The surface of SUS1 that this binder covers is a long, mostly helical face. It is greasy through the middle, lined with leucine, isoleucine, valine and methionine, with a few aromatic rings, and its edges carry charged lysines, arginines and glutamates. The target is the transcription and mRNA export factor SUS1 from Zoopagales, and the binder is a 91-residue helical minibinder. Everything here, structures and outcomes alike, is computed by a structure prediction model, not measured, and may not reflect real binding.

Target sequence: MIPKEEEERFRAFINQQLAETGEYERLKRHLQQRLTDSGWVDRVQKRSKDLIRAKGIENVTASQMMAEIAPSARADVPAEVLADIIGRLQEFMKQRVADA
Starting binder sequence: MSKLDKFIDDLKDIVLKILIELIKKQVILELGKSIAKEIVKQAKEKGFIEYTEEDVDKIFDKIDEKSDDVEKAVKKFLKKLLKKVKEKLES

Computed backbone of the complex, before any changes:
């Protein structure tokens, strides 16, 4: 178990490196692209369309749409997309620690 | 296994925390954007042309760049968008 203060310093270091190098933006863009390519975006849009059609656009609320769609959308992120992002972050961290 | 590889494995929980926050933020952004685009598509069929899908992309880029609480900003925009659509449908 790593002491909480050491954990926080390491997280701060990695977050700073992600920001300074532009890697955070690259991970974000890559995740965005993978969500699109996997069909996840299309599935969220279909769920949104079905909800709007069922309720009527004049009756839906933002809170309702988020509550109805967000839980299943979060659960529906493909495991291979998550694995890809995990691998990229791990490799980045390995390189930054090695350089220090 | 290198010493570096072992160090990274020992910090697995930290890696997961950083990753969870990144994924959580990006999933909220893409979820909100997808919902907003579908609202725009459905409203366009009823004559609402104030926002395009390209406008939604730009707005969500600004939310990503500028917002401290992305989920709140997403909900606020969806609320604003639906209000504008409902006002158009009443006119």
């Amino acid at each position: 178990m790593i002491p909480k203060e050491e954990e926080e310093r390491f997280r701060a270091f990695i977050n700073q490196q992600l920001a300074e190098t532009g890697e955070y933006e690259r991970l974000k863009r890559h995740l965005q692209q993978r969500l699109t390519d996997s069909g996840w975006v299309d599935r969220v849009q279909k769920r949104s369309k079905d909800l709007i059609r069922a309720k009527g656009i004049e009756n839906v609320t933002a809170s309702q749409m988020m509550a109805e769609i967000a839980p299943s959308a979060r659960a529906d992120v493909p495991a291979e997309v998550l694995a890809d992002i995990i691998g990229r972050l791990q490799e980045f961290m390995k390189q930054r620690v090695a350089d220090a | 296994m290198s010493k570096l590889d072992k160090f990274i494995d020992d910090l697995k929980d930290i890696v997961l925390k950083i990753l969870i926050e990144l994924i959580k933020k990006q999933v909220i952004l893409e979820l909100g954007k997808s919902i907003a685009k579908e609202i725009v598509k459905q409203a366009k069929e009823k004559g609402f042309i104030e926002y395009t899908e390209e406008d939604v992309d730009k707005i969500f880029d600004k939310i990503d760049e500028k917002s401290d609480d992305v989920e709140k900003a997403v909900k606020k925009f969806l609320k604003k968008l639906l209000k504008k659509v409902k006002e158009k449908l009443e006119s």

The binder's long helix 1 does most of the work. Its greasy residues, from F7 to I39, run along the target's core, where I23 meets L31 and L82, V27 meets W40, and L31 meets M66, I69 and A70. Charged residues work the rim: the binder's K17 forms a salt bridge with the target's E7, and D64 on helix 2 forms one with K28. Helix 3 adds L78, L82 and K86. Each mutant below carries three swaps, made on the best design so far, which I call the template. Swaps are on helix 1 unless noted.

When I23E, V27M and I39M are introduced, the complex with the target is predicted to be much weaker. In the template, I23 sits against the target's L31 and L82, V27 against W40, and I39 against M65. E23 keeps only L82, M27 holds W40 and adds R74, and M39 has just loose contact with I52, I57 and M65. A likely reason is the charge that I23E places among leucines, though the three swaps came together. The template stays as it was.

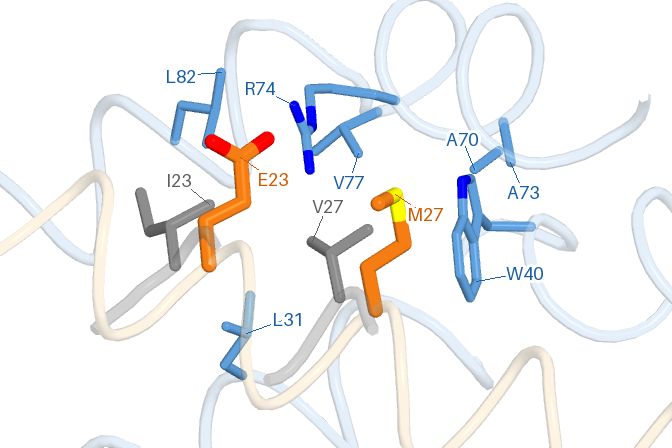
Close-up of I23E and V27M, with the old side chains in gray, the new ones in orange and the target's L31, W40, A70, A73, R74, V77 and L82 in blue. Dashes in these pictures mark polar contacts in a single prediction; the discussion ignores those that don't recur across predictions.

A change is made to the binder: I8L, L22V and, on helix 3, L78Y. The predicted outcome for binding is no real change. L22 starts against the target's Y24 and L27; V22 meets Q32 and W40 instead. Y78 loses the contacts L78 had with A62 and M66, while position 8 hardly meets the target either way. The binder also docks differently in this model, so the contacts can't be matched one for one, and they don't explain the even result. The template is kept.

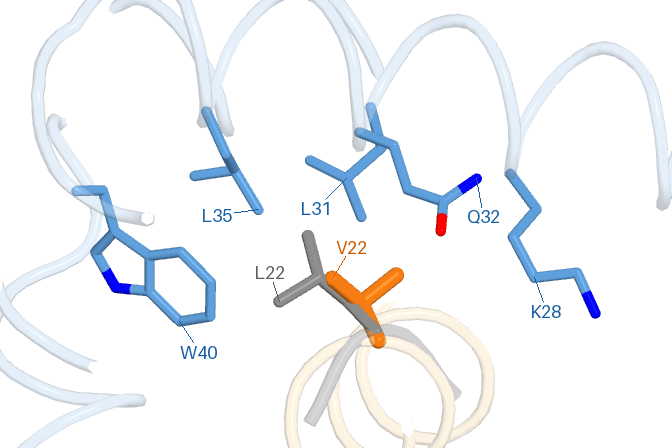
Close-up of L22V, with the old binder laid onto the new pose, beside the target's K28, L31, Q32, L35 and W40.

Once the I23L, I39V and D64T mutant is adopted, the binder is modelled to bind the target about as before. L23 keeps the target's L82 but trades L31 for V77. V39 loses I39's firm contact with M65 and lies loosely near I52 and I57. On helix 2, T64 has no charge, so the salt bridge with K28 goes. Small gains elsewhere, such as L11 reaching M93, may offset these losses. The template does not change.

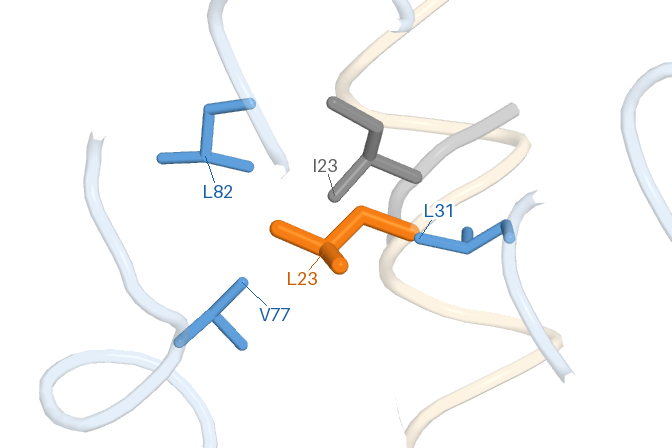
Close-up of I23L beside the target's L31, V77 and L82.

With D10S, I20E and I23L, the binder is expected to bind more tightly. I20 has no lasting contact in the template; E20 forms a salt bridge with the target's R74. L23 keeps L31 and L82 and adds V77 and R74. Position 10 is only lightly in touch with I2 before and after. The new pairing of opposite charges is a plausible reason, but the longer reach of L23 arrives with it, and nothing here separates them. All three swaps are carried forward into the new template.

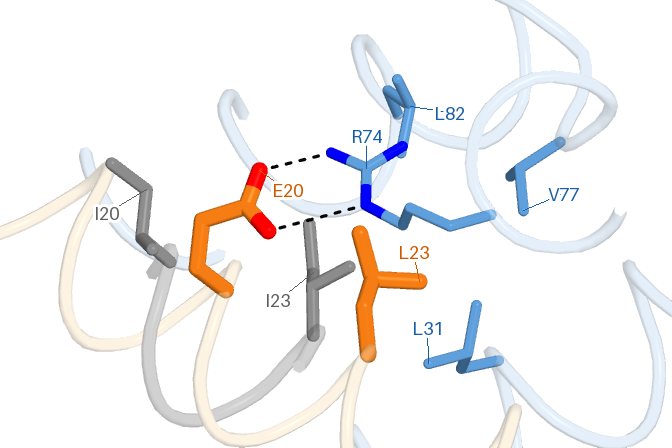
Close-up of I20E and I23L beside the target's L31, R74, V77 and L82.

When S10A, D13E and V27A are introduced, the complex with the target is predicted to be weaker. V27 now rests against the target's W40 and R74, and A27 keeps only W40. A10 touches I2 as lightly as S10 did, and E13 loses D13's slight contact with E7. The smaller A27 probably fills its place less well. New contacts further along, including a salt bridge between the binder's K46 and the target's E58, don't make up for it. The template stays.

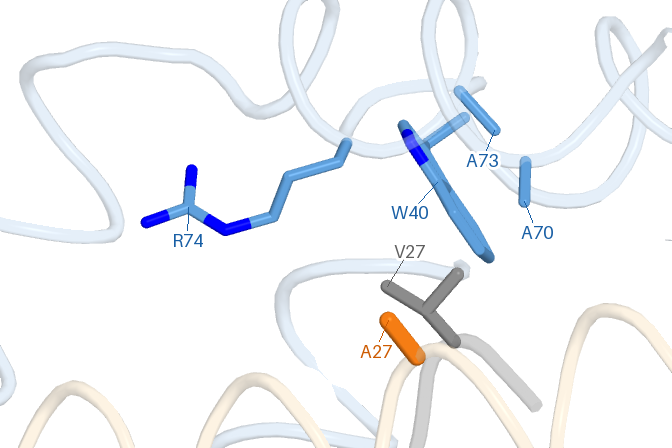
Close-up of V27A beside the target's W40, A70, A73 and R74.

A change is made to the binder: L11M, L16F and, on helix 2, D64K. The computed outcome for binding is roughly no change. M11 keeps the target's F10 and M93 and adds R11 and I14, while F16 gains R74 and L82 where L16 had only slight contact with I86. Against that, K64 gives up D64's salt bridge with K28 and its H-bond to Q32. The binder docks differently, and the added greasy contact may balance the lost polar ones. The template is unchanged.

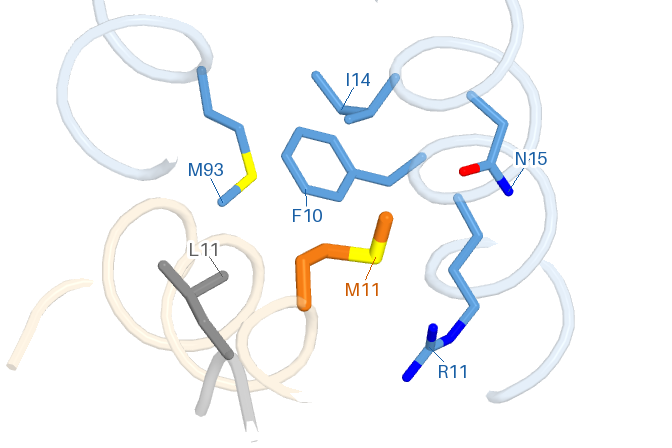
Close-up of L11M, with the old binder laid onto the new pose, beside the target's F10, R11, I14, N15 and M93.

Once the F7L, L16K and E38T mutant is adopted, the binder is predicted to bind the target more loosely. E38 has a salt bridge with the target's R53 and contacts with K49 and I52; T38 keeps K49 and gains S48. L7 holds F10 but loses I2 and V97, and K16 reaches nothing. The salt bridge from the binder's E20 to R74 disappears too. Losing negative charge beside a basic patch is a likely cause, though not an isolated one. The template holds.

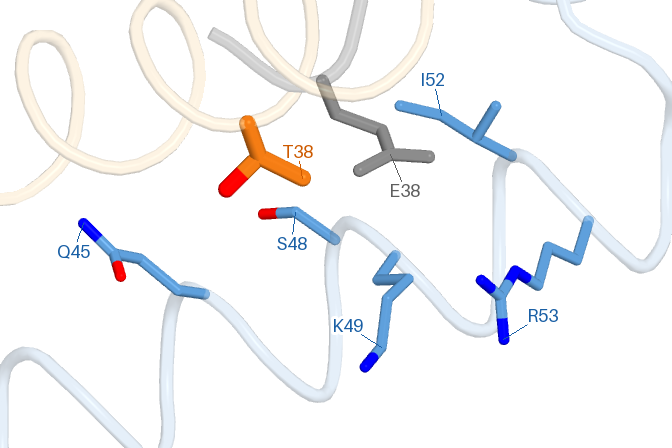
Close-up of E38T beside the target's Q45, S48, K49, I52 and R53.

With I14V, Q26N and, on helix 3, K86Y, the binder is expected to bind about as tightly. I14 touches the target's E7, F10, R11 and M93; V14 turns up against L18 and L89. N26 loses Q26's H-bond to Q32, and Y86 loses both its contact with E58 and the H-bond to the backbone of V60. The docking has shifted, and the contacts don't say why so many losses cost so little. The template remains.

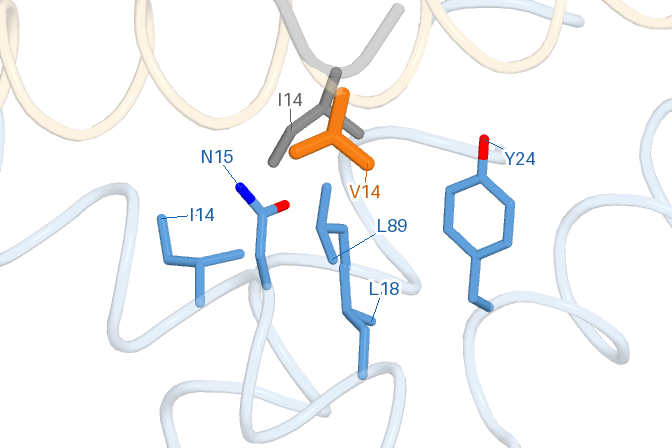
Close-up of I14V, with the old binder laid onto the new pose, beside the target's I14, N15, L18, Y24 and L89.

When V15I, V27W and L31V are introduced, the complex with the target is predicted to be weaker. W27 keeps the target's W40 and R74 and adds A70. I15 loses I86 but keeps L89, Q90 and M93, while V31 keeps M66 and I69 but loses V44 and A70. One possible reason is that the bulky W27 crowds its surroundings, since contact between the binder's I28 and M66 is also lost. The template is not altered.

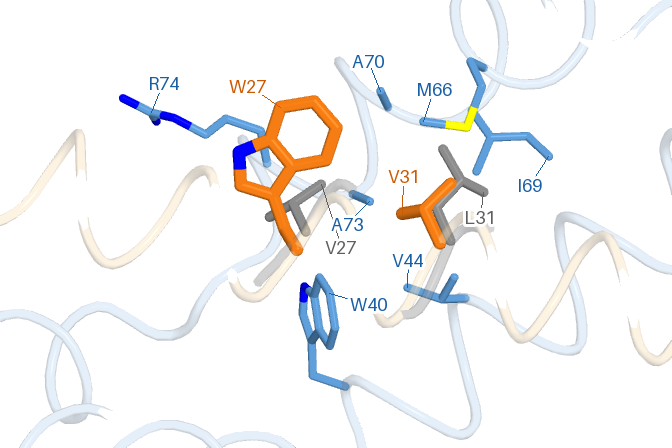
Close-up of V27W and L31V beside the target's W40, V44, M66, I69, A70, A73 and R74.

A change is made to the binder: F7I, L11G and S34Y. The predicted outcome for binding is little or no change. I7 keeps the target's F10 and swaps I2 and V97 for Q90, M93 and K94. G11, with no side chain to offer, loses F10 and keeps only slight contact near M93. Y34 leaves Q45 for I52 and I57. The binder docks differently, and Y34's new greasy contacts may cover for what G11 gives up. The template stays put.

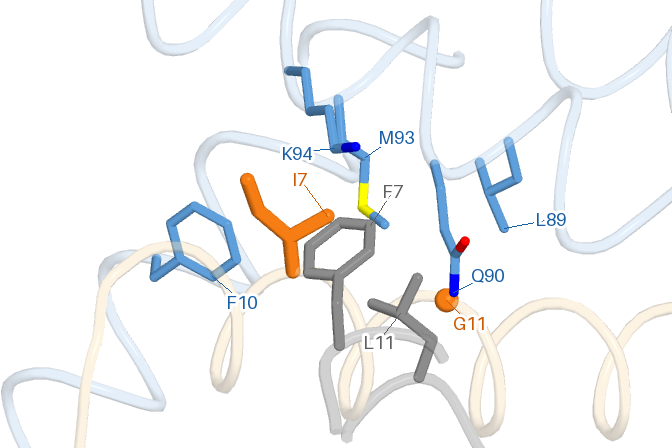
Close-up of F7I and L11G, with the old binder laid onto the new pose, beside the target's F10, L89, Q90, M93 and K94.

Once the L4E, E21H and Q26E mutant is adopted, the binder is modelled to bind the target much as before. E26 keeps Q26's contact with the target's L31 and its H-bond to Q32, losing only K28. H21 comes lightly near Y24, and position 4 is out of reach with either residue. The even result fits an interface whose main contacts survive. The template is retained.

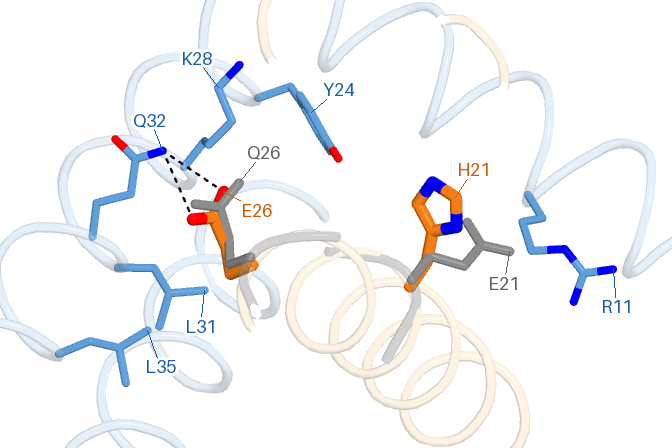
Close-up of E21H and Q26E beside the target's R11, Y24, K28, L31, Q32 and L35.

With L11A, L31V and I35L, the binder is expected to bind more tightly. I35 meets only the target's M65, whereas L35 reaches S48, I52, M65 and I69. V31 keeps V44, M66 and I69 and drops A70. A11 loses F10 and keeps a light contact with M93. The extra greasy contact at L35 is the likeliest source of the gain, though the trio can't be split. All three swaps join the template.

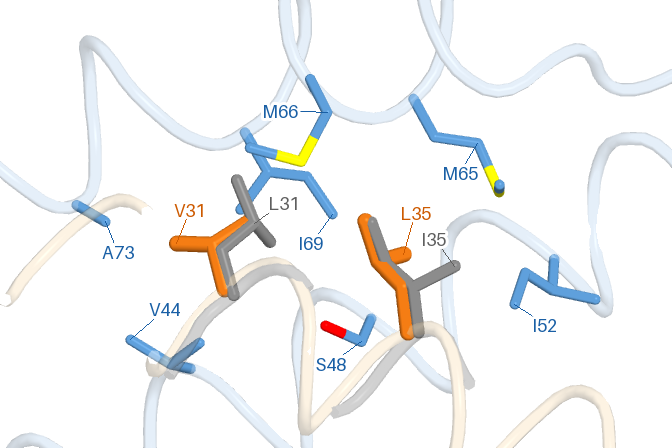
Close-up of L31V and I35L beside the target's V44, S48, I52, M65, M66, I69 and A73.

When K3L, K17E and E30Q are introduced, the complex with the target is predicted to be essentially no different. K17 pairs with the target's E7 but sits close to R11, a like charge. E17 reverses this, giving up E7 and forming a salt bridge with R11. Q30 stays against W40, as E30 did, and L3 touches nothing. One salt bridge replacing another fits the flat result. The template carries on unchanged.

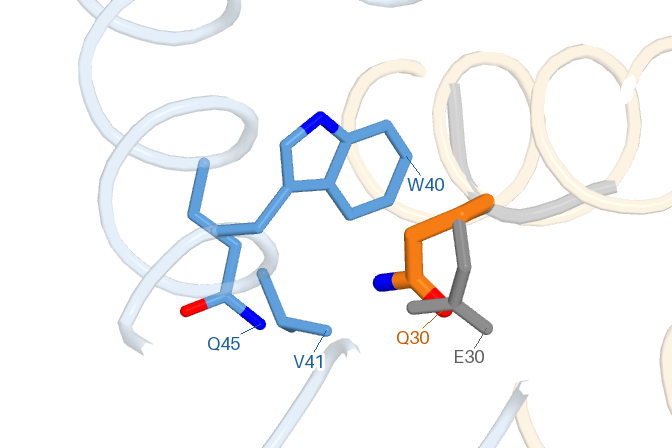
Close-up of E30Q beside the target's W40, V41 and Q45.

A change is made to the binder: D9E, L16M and E20M. The computed outcome for binding is no clear change. M20 can't form E20's salt bridge with the target's R74 and is left with slight contact there. M16 makes firmer contact with I86 than L16 did, and position 9 stays clear of the target. The gain at I86 may offset the lost charge pair. The template is as before.

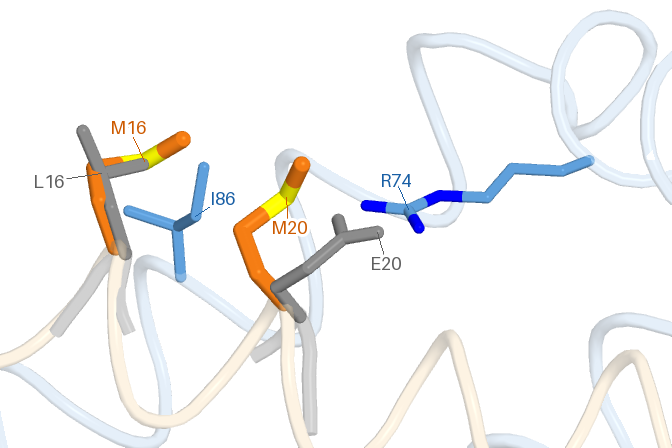
Close-up of L16M and E20M beside the target's R74 and I86.

Once the K3L, K17E and K75I mutant is adopted, the binder is predicted to bind the target more loosely. L3 gains the target's I2, but E17 finds no partner, and on helix 3 I75 loses K75's contact with M66. The docking is different as well. K3L and K17E also appeared beside E30Q, where binding was predicted to hold, so suspicion falls on K75I, without proof. The template is kept.

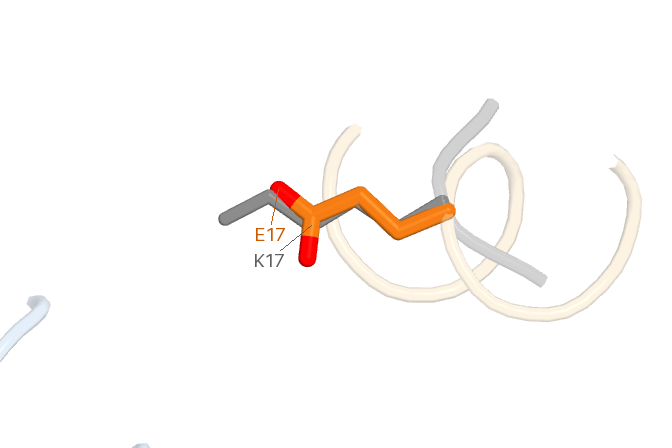
Close-up of K17E, with the old binder laid onto the new pose and no target residue close enough to be drawn.

With D13N, Q42L and, on helix 3, L89F, the binder is expected to bind just about as tightly. N13 removes a negative charge that sat close to the target's E7. L42 and F89 both settle against I57, where Q42 and L89 had only light contact. These look like improvements, yet the prediction shows no benefit, and the contacts don't explain why. The template stands.

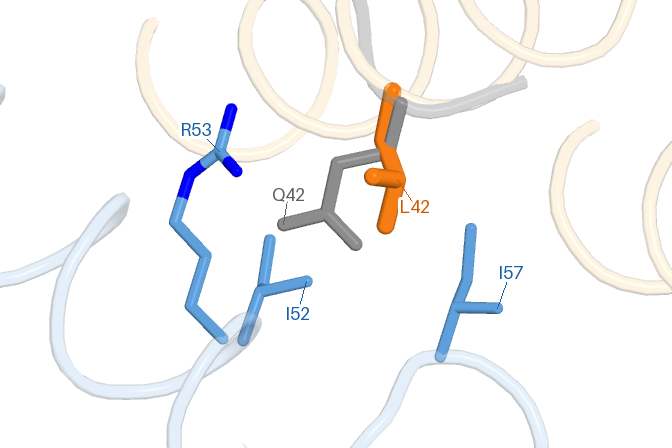
Close-up of Q42L beside the target's I52, R53 and I57.

When S10D, V27L and K46E are introduced, the complex with the target is predicted to be weaker. L27 keeps the target's W40 and A73, gains V44, M66 and A70, and loses R74. Its neighbours suffer: the binder's L22 loses L31, and L23 loses R74 and L82. The larger L27 may be disturbing them. D10 touches I2 as lightly as S10 did, and position 46 has no contact either way. The template is left alone.

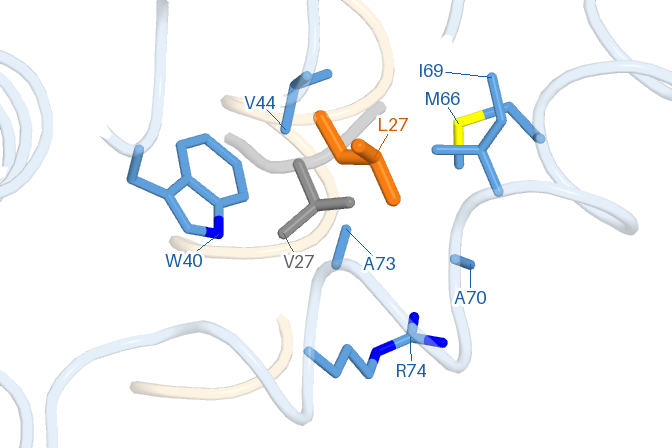
Close-up of V27L beside the target's W40, V44, M66, I69, A70, A73 and R74.

A change is made to the binder: F7L, L16K and E30Q. The predicted outcome for binding is no marked change. L7 trades the target's F10 for V97, K16 loses a slight contact with I86, and Q30 keeps W40 and adds V41. F7L and L16K also sat in the weaker mutant with E38T, which hints that E38T did the harm there, though that template was an earlier one. The current template persists.

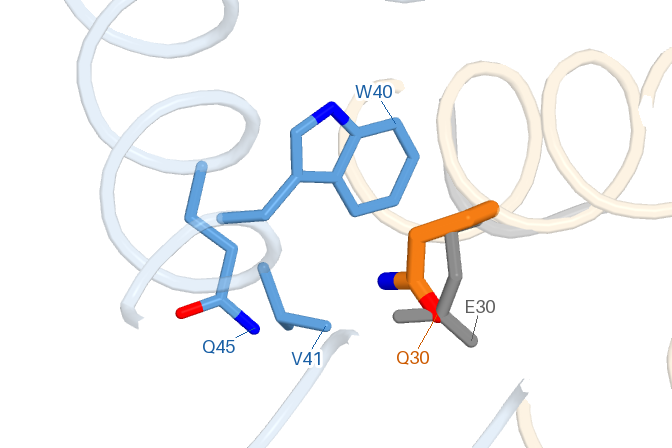
Close-up of E30Q beside the target's W40, V41 and Q45.

Once the I14V, I39S and, on helix 3, K86W mutant is adopted, the binder is predicted to bind the target far more loosely. V14 leaves the target's E7, F10, R11 and M93 for L18, Y24 and L89. S39 loses I39's contact with I57, and W86 loses E58 and the H-bond to the backbone of V60. The binder docks differently. Small, polar S39 on a greasy stretch is a plausible culprit, but the swaps aren't separated. The template is not replaced.

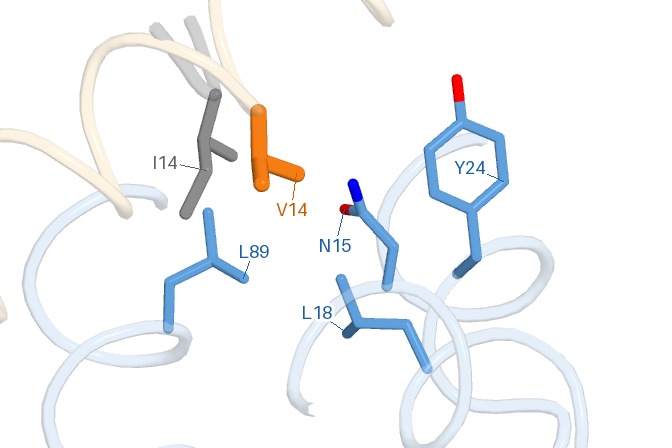
Close-up of I14V, with the old binder laid onto the new pose, beside the target's N15, L18, Y24 and L89.

The overall best is therefore the template built from D10S, I20E and I23L, then L11A, L31V and I35L. It is predicted to bind better than the starting design.

Final binder sequence: MSKLDKFIDSAKDIVLKILEELLKKQVILEVGKSLAKEIVKQAKEKGFIEYTEEDVDKIFDKIDEKSDDVEKAVKKFLKKLLKKVKEKLES

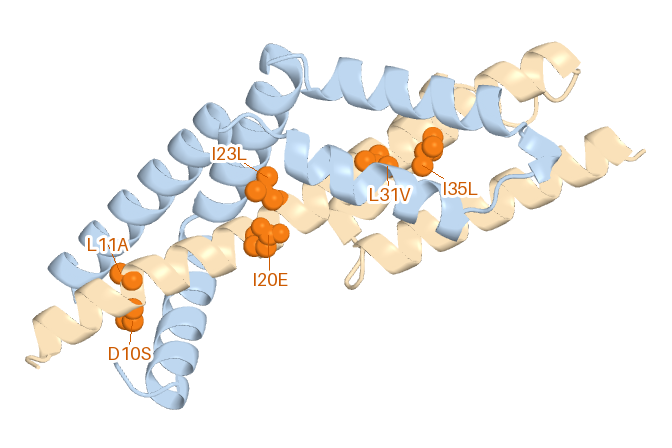
The whole final complex, with the target in pale blue, the binder in pale orange and the side chains that differ from the start as orange spheres.

What does this target want from a binder? The predictions favor a long helix with a greasy stripe. At position 23, leucine suits the pocket around the target's L31, V77 and L82, and a charge there is best avoided. Position 27, facing W40, seems to want valine: alanine, leucine, methionine and tryptophan all came in weaker trios, though never alone. Leucine at 35 is favored for its reach to I52, M65 and I69, with valine acceptable at 31. Position 39 should probably stay greasy, since serine came with a steep predicted loss.

Around the rim, charge should complement the target. Glutamate at 38, facing K49 and R53, looks worth keeping. Glutamate at 20 can pair with R74, but methionine did about as well in its trio, so the pairing may not be essential. Position 17 tolerates either charge in some company, and position 11 tolerates small or large residues. On helix 3, K75 is safer left alone. The broad lesson is to fill the greasy middle with side chains that fit, and not to assume that a bigger one, or an extra contact, means a better predicted binder.